Stepwise mutation of a minibinder against an actinomycete bS18 acetyltransferase

The target was the [ribosomal protein bS18]-alanine N-acetyltransferase from Actinomycetota.

Target sequence: MPVTSATIRSMQWSDVESVVALEQQLFPVDAWSPEAFWAELALVPQTRCYIVAVDSHEQIVGYAGLFNAGSDADIQTVAVAPDAQGRGIGRLLLRSLLDTARSRGSSRVFLEVRSDNASAMAMYLAHGFEQLNVRRDYYAPGVDAVVMRLMVGHE

Starting minibinder: DNEVKIYIFVQKDKKTGEYDVLILLIVNGPNIVGYAVGKLKVKNKEELEELIEKVEENRKEIALEVLGEEYPKVEVIVKYQEN

A model of the two together, with the target as the first chain:
């Protein structure tokens, strides 16, 4: 029973500097700029959904983003602060995005994940994602992008 | 064709009652590219409305200055964020 629980809320433009600080920590080579995040937020809710996970002290401990077009959606990112990993926050973020994709009528959800990220891979497989393709050396020599897809059921 | 929009993001600062404002120009073409035009604080709703009006009046000049070319249609969109 963790005494600190995270809650999910919409990402706001004023969150972006905190998000970018985490982005730079987690993805030092390919971190998005503040302008990239702000541009995504400009397109919420029409074709985007961006969310943050916030702890009991109002600190952002994770974030995630979704692009949707027609019956397809793409998970742009799911990220958790290093000191908050292992507490189910990634699953909470993922499930929130999947709920949004379903509510917006998506039938397929796609993502790309680093071949060396075993924990993310396991999480996606546990949620029903399956591997479709591999883009060799996409992130770095020896680090591939694994393309995964989830088929979303309707009632 | 490429669409140019200027977004004015507005958030009221709970502690001071002032408004935090981000002015972002977006070009929506093959890729979506954003340019931060300005980030500022205004004291009250009257100053906020004056700022919005100035951006609307000067939208094409702002686009020309930022992008280096003329655009015949530049839309201004105000986005208010609660808290």
């Amino acid at each position: 029973m963790p005494v600190t629980s995270a809650t999910i809320r919409s990402m706001q433009w004023s969150d972006v500097e905190s998000v970018v600080a985490l982005e730079q920590q987690l993805f030092p080579v390919d971190a998005w700029s503040p302008e990239a995040f702000w541009a995504e937020l400009a397109l919420v809710p029409q074709t985007r959904c961006y969310i943050v996970a916030v702890d009991s002290h109002e600190q952002i401990v994770g974030y995630a983003g979704l692009f949707n077009a027609g019956s397809d959606a793409d998970i742009q990112t799911v990220a958790v602060a290093p000191d908050a990993q292992g507490r189910g926050i990634g699953r909470l973020l993922l499930r929130s995005l999947l709920d949004t994709a379903r509510s917006r009528g998506s039938s397929r959800v796609f993502l790309e994940v680093r071949s060396d990220n075993a924990s993310a891979m396991a999480m996606y497989l546990a949620h029903g994602f399956e591997q479709l393709n591999v883009r060799r050396d996409y992130y770095a020599p020896g680090v591939d992008a694994v393309v995964m897809r989830l088929m979303v059921g309707h009632e | 064709d490429n669409e140019v929009k200027i977004y004015i993001f507005v958030q009221k600062d709970k502690k001071t009652g002032e408004y935090d404002v981000l002015i972002l120009l977006i070009v929506n073409g093959p890729n979506i590219v954003g340019y931060a035009v300005g980030k500022l604080k205004v004291k009250n709703k009257e100053e906020l409305e004056e700022l919005i009006e100035k951006v609307e009046e000067n939208r094409k000049e702002i686009a020309l200055e930022v992008l280096g070319e003329e655009y015949p249609k530049v839309e201004v969109i105000v986005k208010y964020q609660e808290n």

Every structure and outcome here was computed, and none comes from a binding measurement.

Step 1 made the mutation N28I in the starting design, and the variant was far inferior by the score. Asn28, on the binder's second strand, had no consistent contact with the target, yet with isoleucine there the complex could no longer be modelled with confidence. The contacts did not explain the loss.

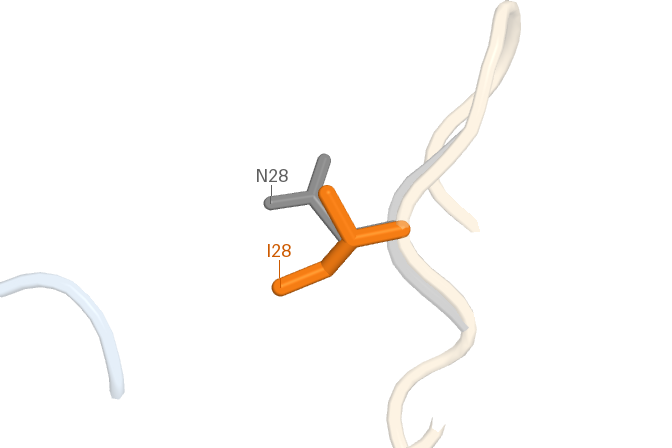
N28I with the variant laid onto the earlier pose, in the close-up colours of gray for the old side chain, orange for the new and blue for target residues, none of which is near enough to be drawn here. The close-ups each come from a single predicted structure, whose polar contacts are dashed; the text counts only contacts that most of the models share.

Step 2 tried Y7F, which left the score about level. Tyr7, on the binder's first strand, rested against the target's helical Ala42, and phenylalanine did the same. The ring seemed sufficient to cover that small methyl side chain without help from the hydroxyl. The starting design was retained.

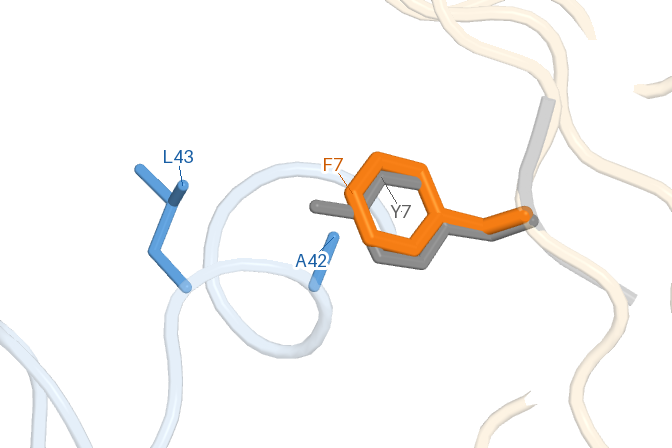
Y7F, shown with target residues Ala42 and Leu43.

In step 3, F9Y gave a design far inferior by the score. Phe9, also on the first strand, had lain against three nonpolar target residues, Trp13, Leu41 and Ala42. The tyrosine variant had no reliable placement on the target. Its added hydroxyl may have been too bulky or too polar for that spot, since burying a hydroxyl without a hydrogen-bond partner is costly.

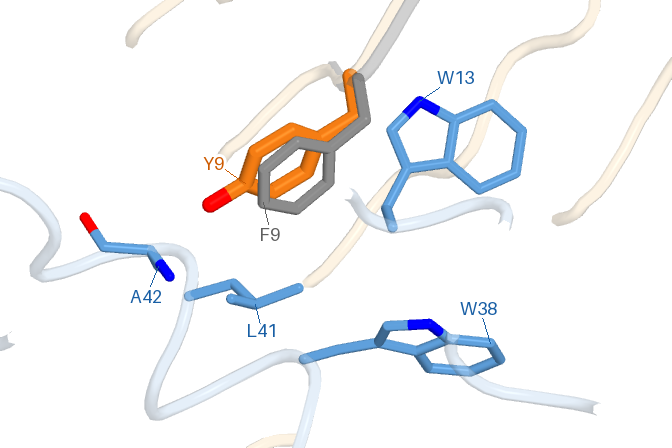
F9Y among target residues Trp13, Trp38, Leu41 and Ala42.

Step 4 combined L22Y/G34D/A36K, and by the score the result was far inferior. Leu22, on the binder's second strand, had contacted both Trp13 and Trp38 of the target. On the third strand, Gly34 had only grazed the target's Glu35 and Ala39, while Ala36 sat against Glu35. No trustworthy complex emerged. Tyrosine might have crowded the tryptophans, or aspartate might have been repelled by Glu35, and any attraction between the new lysine and that glutamate did not rescue the design. The three effects could not be separated.

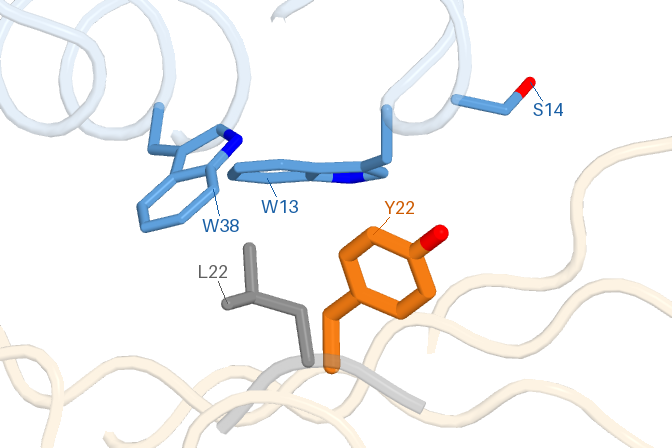
L22Y beside target residues Trp13, Ser14 and Trp38.

L22V/I32M/K79R, in step 5, proved far inferior by the score. Besides the contact of Leu22 with the two tryptophans, it altered the binder's third-strand Ile32, which lay against the target's Leu43, and its loop residue Lys79, which hydrogen-bonded to the target backbone at Leu41, Ala42 and Val44. The variant's binding mode was uncertain. Each replacement kept the chemical class but changed the reach or shape of the side chain, which suggested that at least one of these positions needed a close fit.

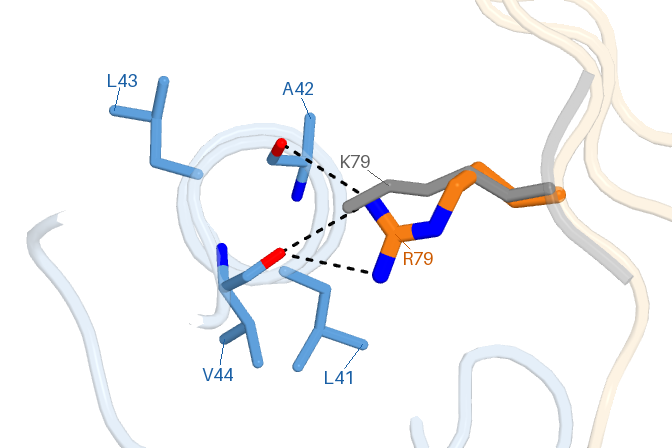
K79R with target residues Leu41, Ala42, Leu43 and Val44.

Step 6 introduced N83Q and scored about the same as the starting design. Neither asparagine nor the slightly longer glutamine at the binder's C-terminus held a lasting contact with the target, so there was little to gain or lose. The mutation was not kept.

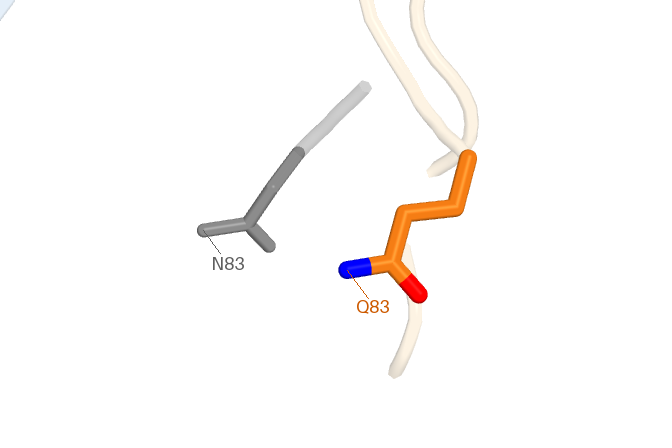
N83Q with the old binder laid onto the new pose and no target residue near enough to be drawn.

Step 7 tested Y7R, and the score marked it as far inferior. Where the binder's Tyr7 had covered the target's Ala42, arginine left the model without a dependable complex. Given that phenylalanine had been tolerated, the likely reading was that this patch suited a flat, largely nonpolar ring better than a flexible, charged chain.

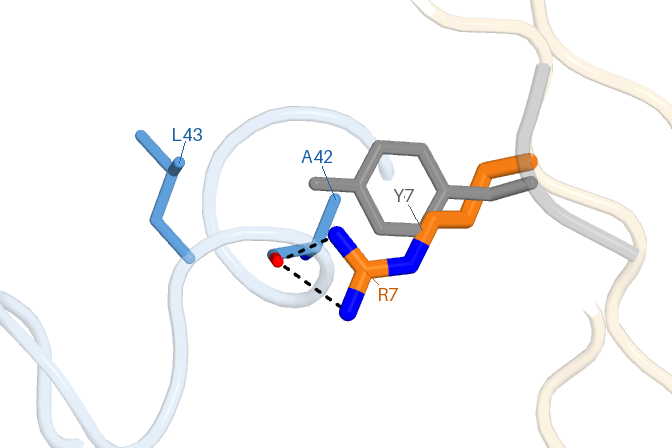
Y7R near target residues Ala42 and Leu43.

With V10T, step 8 produced a design superior by the score. Val10, on the binder's first strand, only brushed the target's Trp13, as did threonine, which has a similar shape with a hydroxyl in place of one methyl. Elsewhere, the binder's Lys79 lost its hydrogen bond to the backbone of target Leu41 but kept those to Ala42 and Val44. Nothing in these contacts accounted for the gain. The V10T variant became the best design so far.

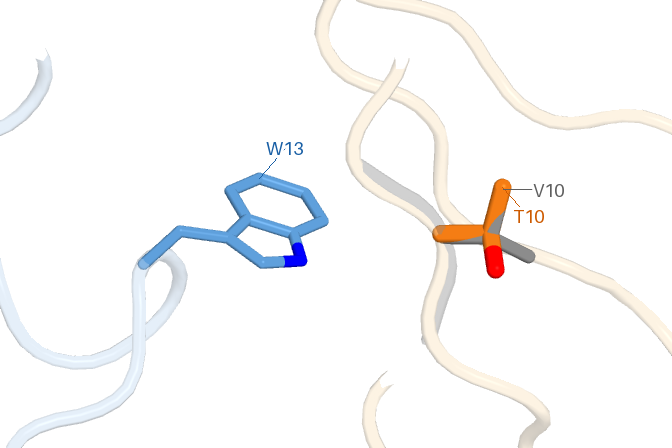
V10T next to target residue Trp13.

Step 9 applied T10L/L22N/I32A to that design and came out far inferior by the score. The binder's Thr10 had been marginal to the interface, whereas Leu22 had met the target's Trp13 and Trp38, and Ile32 its Leu43. The variant could not be docked with confidence. A polar amide against two indole rings and a mere methyl against a leucine would both plausibly weaken hydrophobic packing, although no single mutation could be blamed.

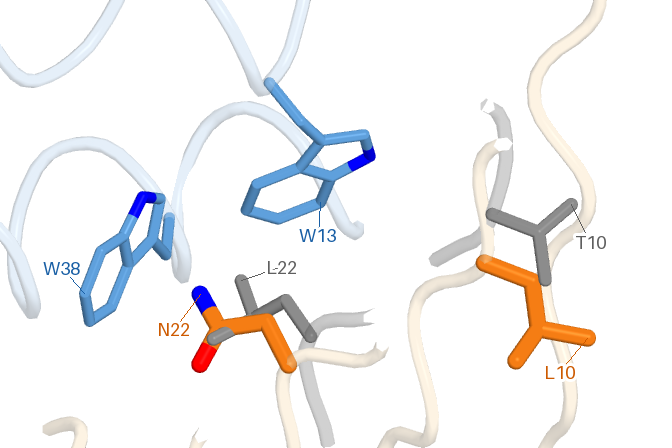
L22N and T10L with target residues Trp13 and Trp38.

F9V followed in step 10 and was far inferior to the best design so far by the score. Valine is nonpolar, but it was probably too short to span the target's Trp13, Leu41 and Ala42 as the binder's Phe9 had, and no convincing complex was predicted. Together with F9Y, this pointed to a site that matched phenylalanine closely, accepting neither a smaller side chain nor an extra hydroxyl.

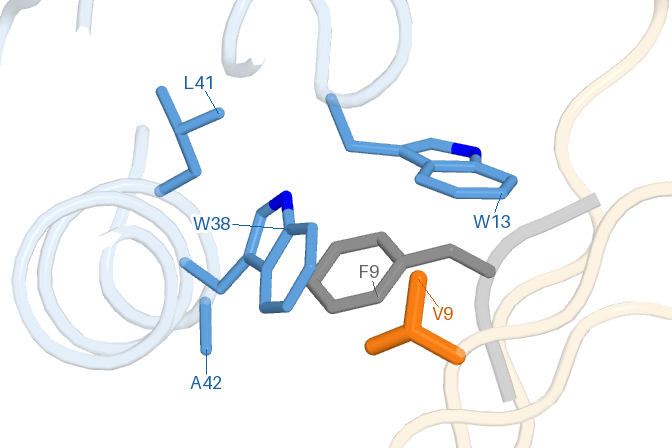
F9V among target residues Trp13, Trp38, Leu41 and Ala42.

Step 11 brought together V21I/K39R/K79A, a combination far inferior by the score. On the binder, second-strand Val21 had scarcely reached the target's Trp13, third-strand Lys39 had formed a salt bridge with Glu17, and Lys79 had bonded to the backbone of Ala42 and Val44. The variant's position on the target was unresolved. Arginine could in principle have kept the salt bridge, but an alanine side chain cannot donate hydrogen bonds. That made K79A a reasonable suspect, though it was never tested alone.

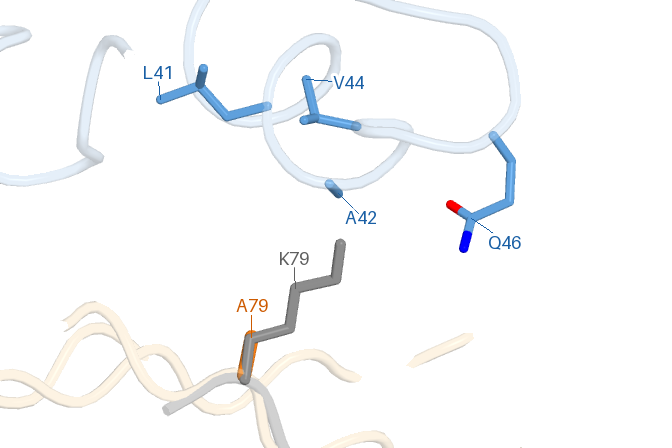
K79A with target residues Leu41, Ala42, Val44 and Gln46.

In step 12, I26V was superior by the score. Ile26, on the binder's second strand, had pressed against the target's Ala39, while valine, one carbon smaller, made only a glancing contact with Ala42. The gain therefore came with less direct contact at this position. Perhaps the shorter side chain let the sheet settle more comfortably against the target helix, but the contacts did not establish this. The design carrying V10T/I26V became the best so far.

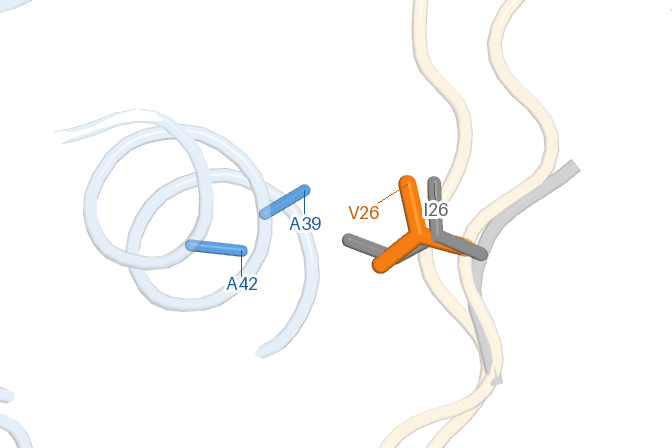
I26V facing target residues Ala39 and Ala42.

Step 13 made D20Q/L24E/Q81N, and the design was far inferior by the score. The binder's second strand had set Asp20 against the target's Trp13 and Leu24 against Trp38, while loop residue Gln81 at that point only skimmed Gln12 and Trp13. The prediction gave no credible arrangement for the variant. Putting a carboxylate where leucine had covered a tryptophan looked the most damaging change chemically, but the other two may have contributed.

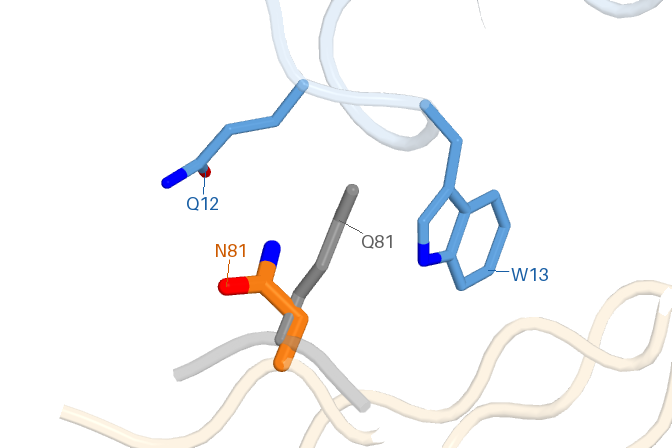
Q81N with the variant laid onto the earlier pose, beside target residues Gln12 and Trp13.

Step 14 returned to Y7F, now in the V10T/I26V background, and the score was essentially unchanged. The binder's phenylalanine took over the contact of tyrosine with target Ala42, again suggesting that the hydroxyl was dispensable. The best design so far kept Tyr7.

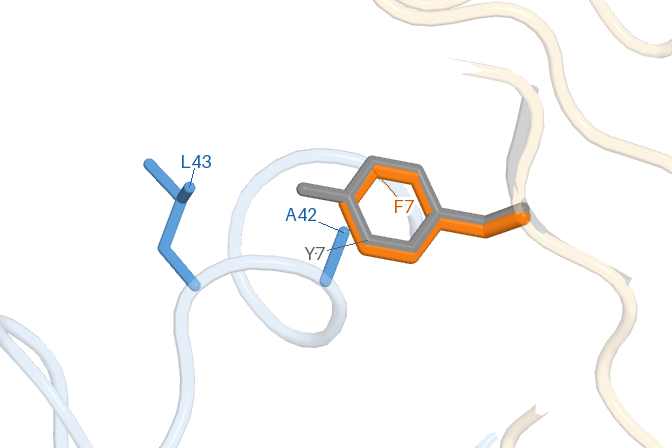
Y7F alongside target residues Ala42 and Leu43.

Q11K/N28I/A36T, in step 15, was superior by the score. On the binder's first strand, Lys11 kept the contact that Gln11 had made with target Trp13 but gave up its hydrogen bond to Ser14. Thr36 stayed against the target's Glu35, as alanine had, and added a hydrogen bond to it, a natural pairing for a hydroxyl and a glutamate. Ile28 lightly touched the target's Leu43, where asparagine had made no steady contact. The binder's unmutated Gln81 also came to lie against Gln12 and formed hydrogen bonds to Trp13 and Ser14.

The new hydrogen bonds offered a plausible explanation, but the credit belonged to the set. N28I had been strongly unfavorable alone in step 1, so its effect apparently depended on the surrounding sequence. All three mutations were carried into the best design so far.

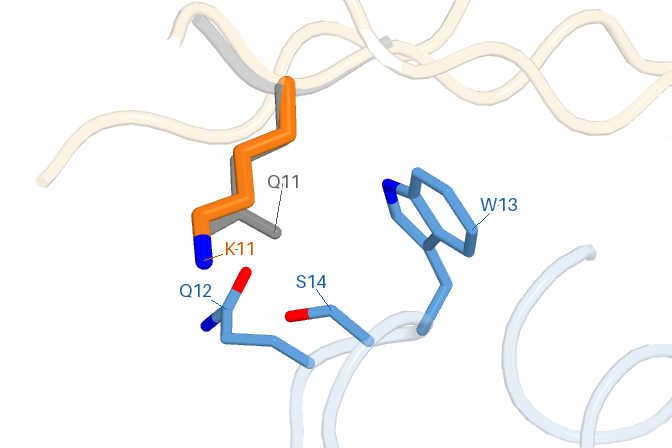
Q11K with target residues Gln12, Trp13 and Ser14.

Step 16 added Y7F/T10R/Y80P/Q81E and yielded a design superior by the score. The binder's Phe7 remained on target Ala42, Arg10 had no more hold on Trp13 than threonine had, and neither tyrosine nor proline at loop position 80 engaged the target steadily. Glu81 lost the packing of glutamine against Gln12 and Trp13 and its hydrogen bonds to Trp13 and Ser14. The neighboring Glu82 took over, lying against the target's Gln12 and Trp13 and bonding to the backbone of Ser14. The bond from binder Lys79 to the backbone of target Leu41, which had reappeared since its earlier loss, was lost again.

Proline restricts the backbone and may have helped redirect the binder's tail so that Glu82 faced the target. This remained an inference, since only Y7F had been tried alone, and without effect. All four mutations were kept.

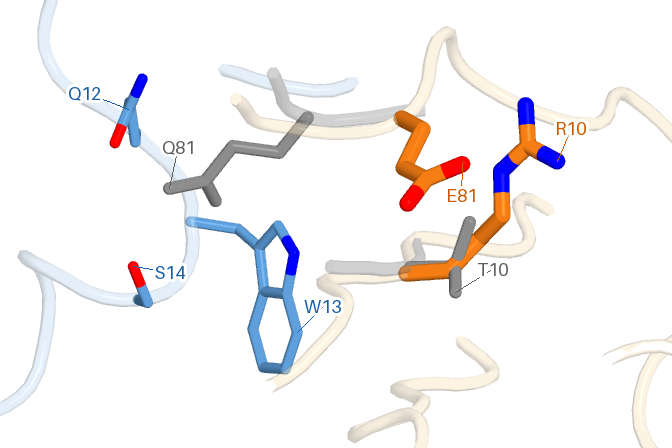
Q81E and T10R with target residues Gln12, Trp13 and Ser14.

The design from step 16 was the best overall, far superior to the start by the score and with a confidently predicted interface. It differed from the start by Y7F/V10R/Q11K/I26V/N28I/A36T/Y80P/Q81E.

Final minibinder: DNEVKIFIFRKKDKKTGEYDVLILLVVIGPNIVGYTVGKLKVKNKEELEELIEKVEENRKEIALEVLGEEYPKVEVIVKPEEN

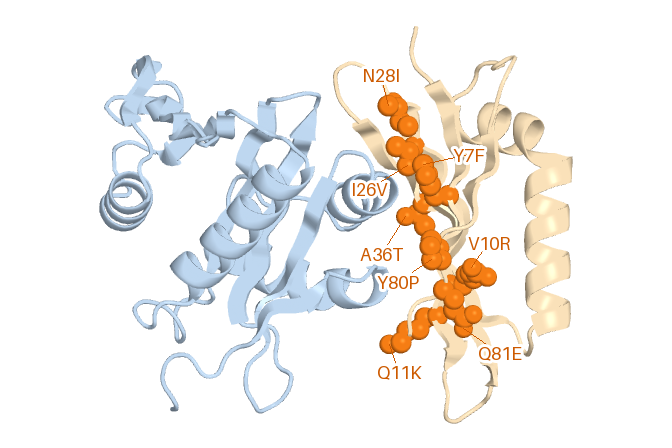
The whole final complex, with the target in pale blue, the binder in pale orange and the side chains that differ from the start as orange spheres.

For this target, the predictions favor a binder that lays a largely nonpolar sheet over the helical residues Trp13, Trp38, Ala39, Leu41, Ala42 and Leu43. Single mutations gave the firmest guidance: phenylalanine at binder position 9 to span Trp13, Leu41 and Ala42, an aromatic ring at position 7 over Ala42, and valine in preference to isoleucine at position 26, which lay against Ala39 in the final model. The binder's Leu22 and Leu24 covered Trp38, with Leu22 also reaching Trp13, and its Ile32 met Ala39, Glu40 and Leu43. These three appear worth keeping, although they were changed only in combinations.

Around that core, the predictions favor polar side chains with specific partners. In the final model these were binder Thr36 bonding to target Glu35, Lys39 pairing with Glu17, Lys79 bonding to the backbone of Ala42 and Val44, and Glu82 bonding to Trp13 and Ser14, while the binder's Lys11 and Asp20 also lay against Trp13. The predictions argue against tyrosine or valine at binder position 9 and arginine at position 7. More tentatively, they discourage polar or resized replacements for Leu22, Leu24 and Ile32, and the loss of Lys79.